The binder covered a largely helical surface of the phage gp6-like head-tail connector protein from Eubacteriales, where exposed isoleucines and a tryptophan lay among charged side chains. All structures and binding outcomes described here were computed, and none was measured.

Target sequence: MADEKEKTLLDDVKNYLDITWDDPAGDQKIMGMIRRGMAALKGKIGECDFYEETQERALLFDYVMYARAGEIPQFWENYKPDIISLQIARRVDAYAGNQE

Starting sequence of the 82-residue minibinder: SKKELDKFLEKVEKMINKKDTKKQAKEVIKEVRKFAKKNGLSEKKVDDLEKLLANTPDNPDEVVDVLFAILNVALRLVEAAQ

The binder met this surface mainly through helices 1 and 4. Its Glu13, Ile16, Phe68 and Leu71 gathered around target Ile84, while its Asp20 and Asp6 formed salt bridges with target Lys80 and Arg91, respectively. Each variant was made from, and compared with, the best design at that point, termed the parent sequence.

## Variant 1: D65Q

D65Q, in helix 4, was predicted to be strongly deleterious. Asp65 had only grazed target Lys44, yet with glutamine the binder could not be placed reliably. Losing a negative charge near that lysine may have mattered, although so slight a contact hardly explains the size of the effect.

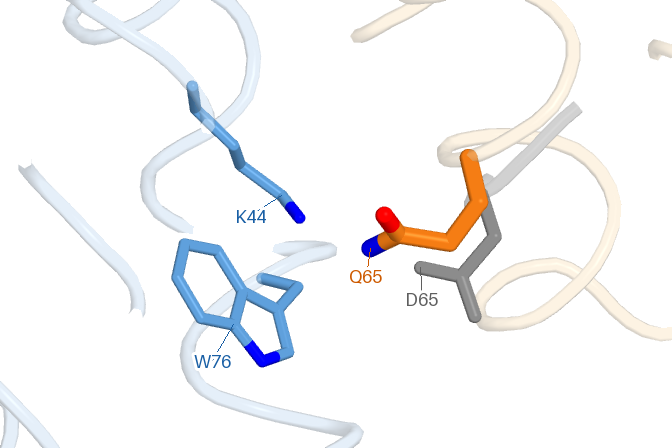
D65Q laid onto the parent pose, with the old side chain gray, the new one orange, and target Lys44 and Trp76 blue. Throughout, dashed lines are the polar contacts of just the one model drawn; the description keeps to bonds found in a majority of the models.

## Variant 2: R76D

With R76D, in helix 4, predicted affinity was higher. Arg76 had lacked a stable partner, whereas aspartate formed a salt bridge with target Arg91. The reversal probably replaced repulsion with attraction, and this variant became the parent sequence.

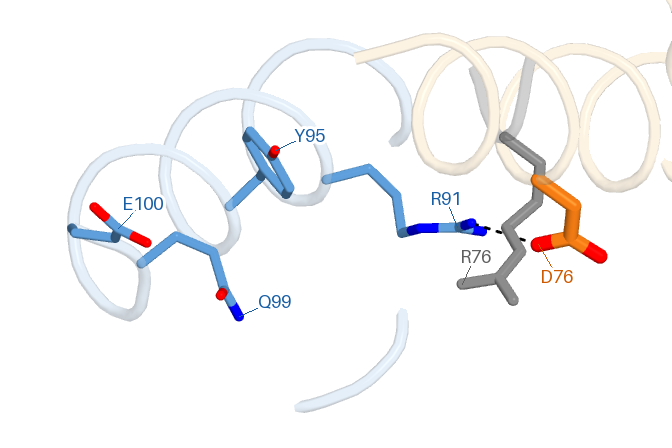
R76D with target Arg91, Tyr95, Gln99 and Glu100.

## Variant 3: Q82F

The C-terminal mutation Q82F was predicted to be neutral and was not retained. Glutamine had rested against target Tyr95, and phenylalanine also reached Ala96. Extra contact at a presumably mobile chain end seemed to be worth little.

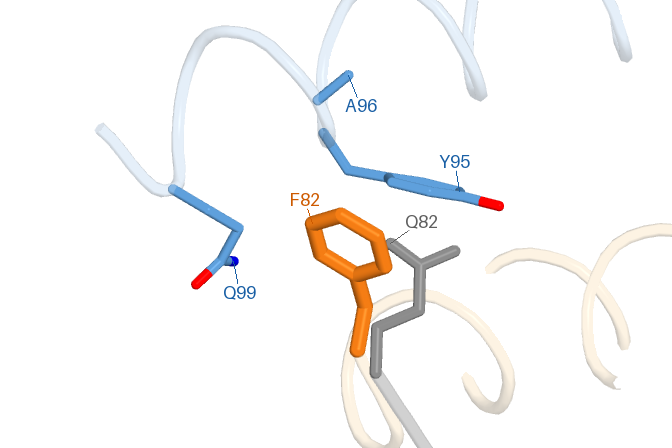
Q82F with target Tyr95, Ala96 and Gln99.

## Variant 4: D61S

The modelled interface improved greatly with D61S, early in helix 4. Asp61 had lain against target Pro73, close to the like charge of Glu77. Serine made a backbone hydrogen bond with Glu77, while binder Val64 gained contact with target Glu77 and Lys80, and binder Ile16 with Lys80. Relief of charge repulsion probably let the helix settle more closely. The mutation was carried forward.

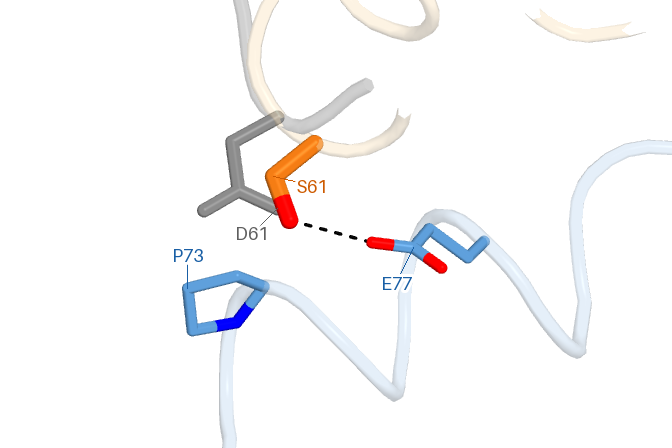
D61S with target Pro73 and Glu77.

## Variant 5: F68D

F68D, midway along helix 4, was predicted to weaken binding severely. The phenyl ring had nestled among target Lys44, Trp76, Lys80, Ile83 and Ile84, and aspartate yielded no dependable binding arrangement. A short, charged side chain would leave this largely nonpolar site unfilled and be costly to bury.

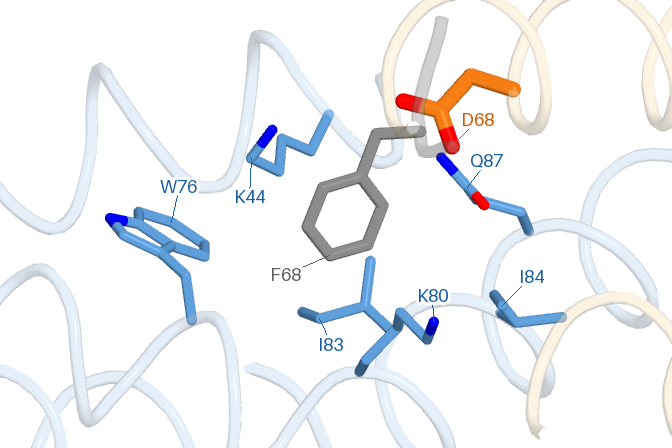
F68D with target Lys44, Trp76, Lys80, Ile83, Ile84 and Gln87.

## Variant 6: F68N

Predicted affinity was far lower with F68N. Without the ring's contacts, the binder's position was again uncertain. Because asparagine is uncharged, lost hydrophobic bulk was the likelier explanation for both substitutions, and Phe68 was kept.

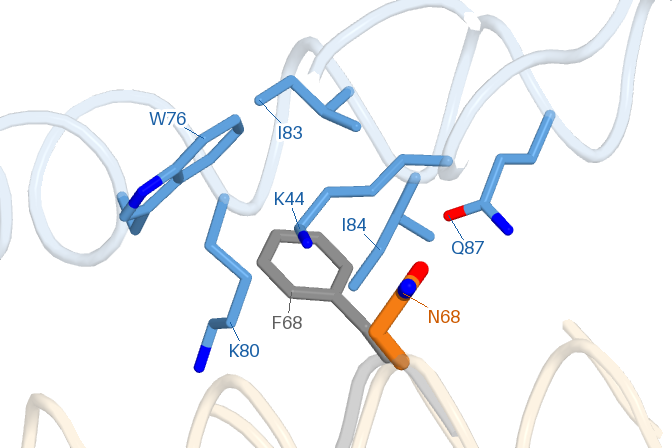
F68N laid onto the parent pose, with target residues including Trp76, Ile83 and Ile84.

## Variant 7: L5Y

L5Y, in helix 1, left predicted affinity essentially unchanged. Leucine had only brushed target Tyr95, and tyrosine found no lasting contact, suggesting a peripheral position. The parent sequence stood.

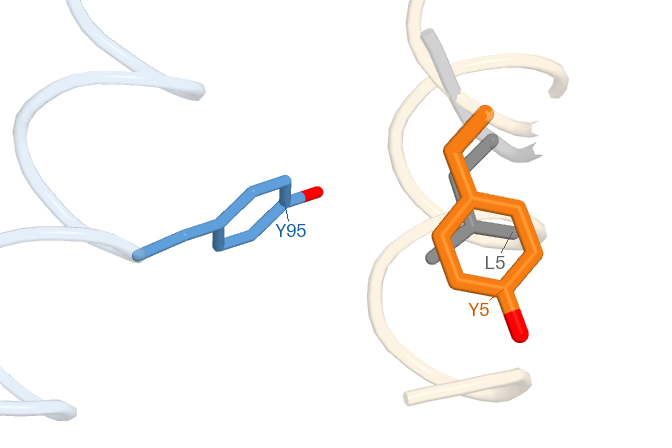
L5Y with target Tyr95.

## Variant 8: V64L

The modelled interface deteriorated sharply with V64L, in helix 4. Leucine touched target Trp76, Glu77 and Lys80, as valine had. However, binder Ile16 lost its packing with Lys80, binder Ser61 its hydrogen bond with Glu77, and binder Phe68 its contact with Trp76. The longer side chain probably wedged the surfaces apart, and valine was retained.

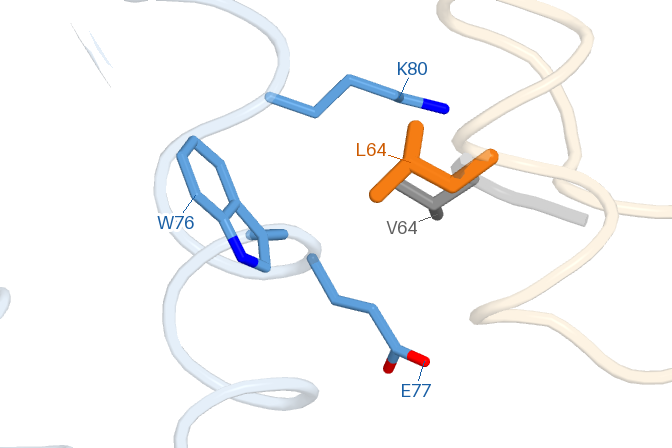
V64L with target Trp76, Glu77 and Lys80.

## Variant 9: I16V

In helix 1, I16V was predicted to be neutral and was set aside. Valine preserved the backbone hydrogen bond to target Lys80 and the contact with Ile84, but no longer lay against the lysine. Binder Glu13 also lost touch with Ile84. A new salt bridge from binder Asp65 to target Lys44 and a backbone hydrogen bond between binder Phe68 and target Gln87 may have compensated.

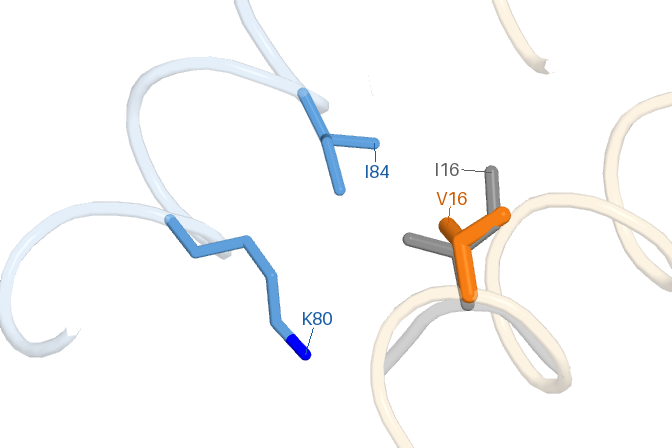
I16V with target Lys80 and Ile84.

## Variant 10: L71M

L71M, in helix 4, was predicted to strengthen binding and entered the parent sequence. Like leucine, methionine contacted target Ile84, Gln87 and Ile88. The gains lay elsewhere: binder Asp65 formed a salt bridge with target Lys44, binder Asn72 hydrogen-bonded to that lysine's backbone, and binder Phe68 made a backbone hydrogen bond with target Gln87. The flexible, unbranched side chain may have let the helix seat better.

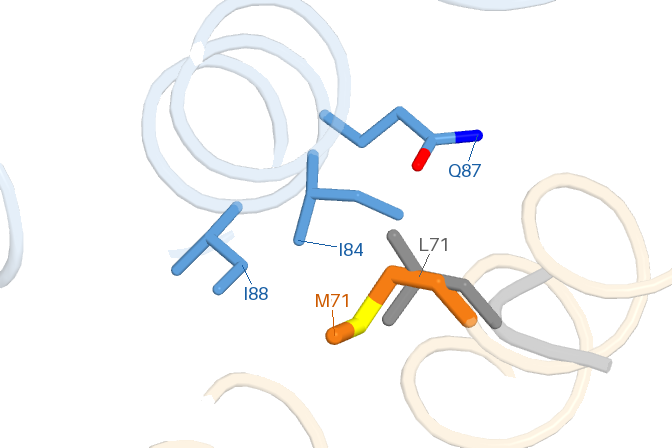
L71M with target Ile84, Gln87 and Ile88.

## Variant 11: L67F

Predicted affinity hardly moved with L67F, in helix 4. Leucine had skimmed target Lys80 and Ile84, whereas phenylalanine leaned on Lys80. This firmer contact apparently added little, and leucine stayed.

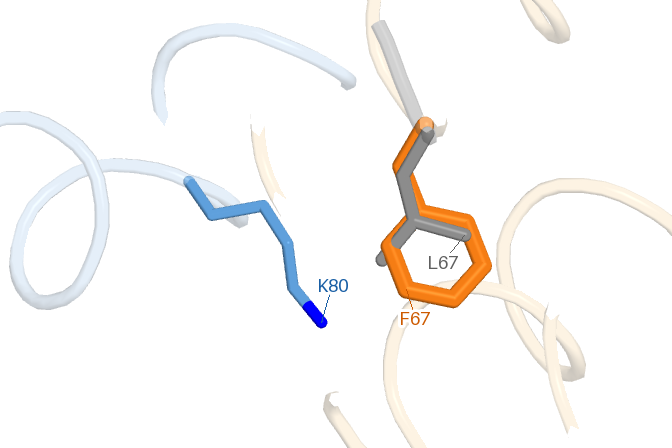
L67F with target Lys80.

## Variant 12: K19Q

The loop mutation K19Q was predicted to be neutral and was not adopted. Both side chains made only marginal contact with target Lys80, so any repulsion between the lysines had probably been weak.

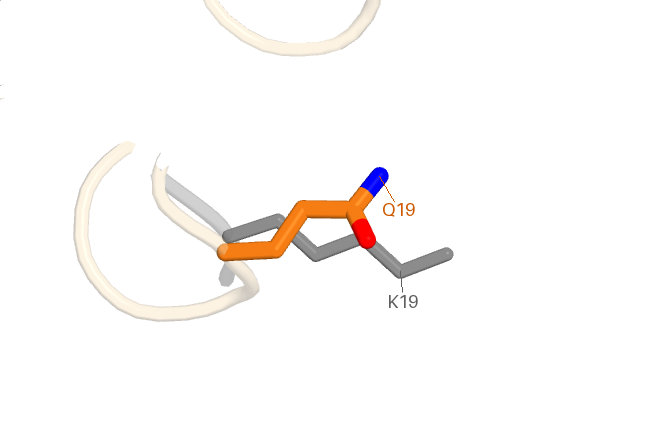
K19Q, with no target residue near enough to be drawn.

## Variant 13: L75H

L75H, in helix 4, was predicted to be highly deleterious. Leucine had spanned target Gln87, Ile88 and Arg91, but histidine reached only Arg91. Binder Asn72 and Asp76 lost their respective backbone hydrogen bond and salt bridge with that arginine, and binder Val64 lost contact with target Glu77. The flat, polar ring probably fitted poorly where leucine had covered nonpolar surface. Leu75 was kept.

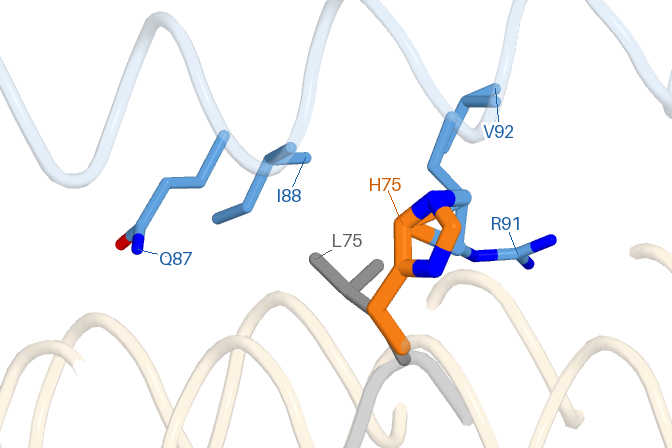
L75H with target Gln87, Ile88, Arg91 and Val92.

## Variant 14: L67Y

L67Y had no appreciable effect on predicted binding and was not carried forward. Tyrosine, like leucine, scarcely reached target Lys80 and Ile84, although binder Ser61 gained packing against target Glu77. Position 67 thus appeared to tolerate aromatic rings without profiting from them.

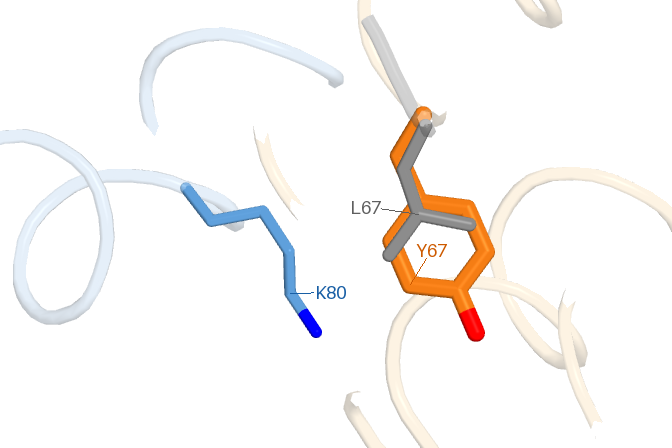
L67Y with target Lys80.

## Variant 15: D76W

With D76W, predicted affinity was lower. Tryptophan gave up the salt bridge to target Arg91 without finding a stable partner, and binder Asn72 lost its backbone hydrogen bond with the same arginine. Aspartate, which was retained, had outperformed both arginine and tryptophan, suggesting that negative charge mattered here more than size.

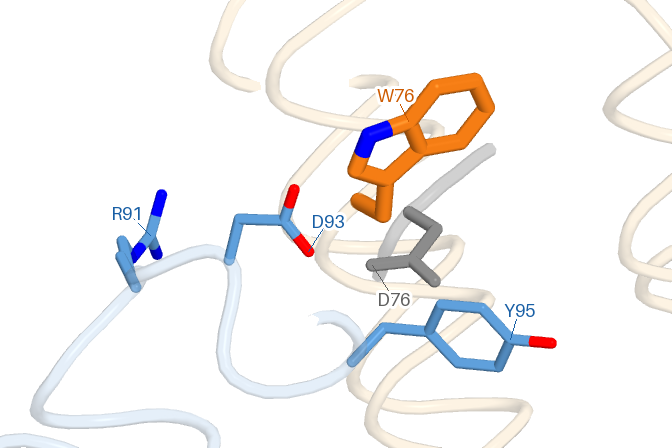
D76W with target Arg91, Asp93 and Tyr95.

## Variant 16: E79D

E79D, late in helix 4, was predicted to be neutral, leaving the parent sequence unchanged. Either acid formed a salt bridge with target Arg91, so the length seemed unimportant. The backbone hydrogen bond between binder Asn72 and that arginine disappeared at no evident cost.

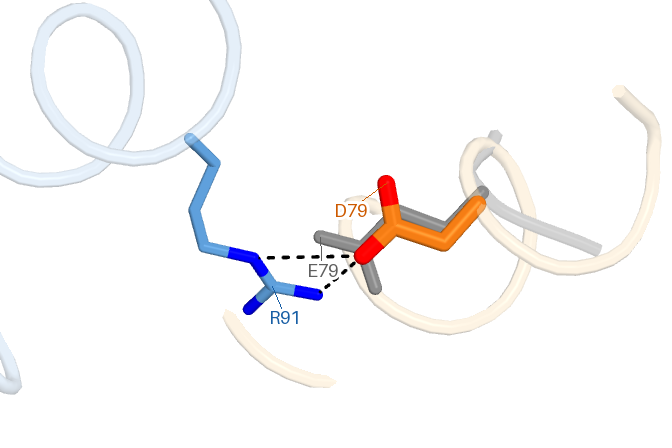
E79D with target Arg91.

## The resulting design and the target's preferences

The best design overall carried D61S/L71M/R76D. Its interface was modelled with confidence, and its predicted binding was far better than that of the starting sequence.

Final sequence: SKKELDKFLEKVEKMINKKDTKKQAKEVIKEVRKFAKKNGLSEKKVDDLEKLLANTPDNPSEVVDVLFAIMNVALDLVEAAQ

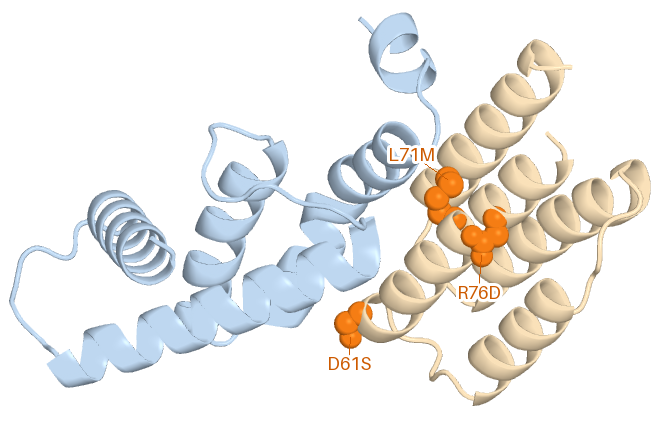
The final complex, with the target pale blue, the binder pale orange and the side chains of D61S/L71M/R76D as orange spheres.

The predictions favored a binder whose helix 4 presented a closely fitted nonpolar face, supported by Glu13 and Ile16 of helix 1. That face comprised a compact valine at 64, a bulky phenylalanine at 68, methionine in preference to leucine at 71, and leucine at 75. Around it, the models preferred side chains suited to the target's charges: a small, neutral serine at 61 beside target Glu77, aspartate at 65 beside target Lys44, and acids at 76 and 79 facing target Arg91.

The changes to avoid, according to the predictions, were extra bulk at binder position 64, polar replacements at 68 or 75, an acid at 61, and loss of the acid at 65 or 76. The substitutions tried at positions 5, 16, 19, 67 and 82 made little difference.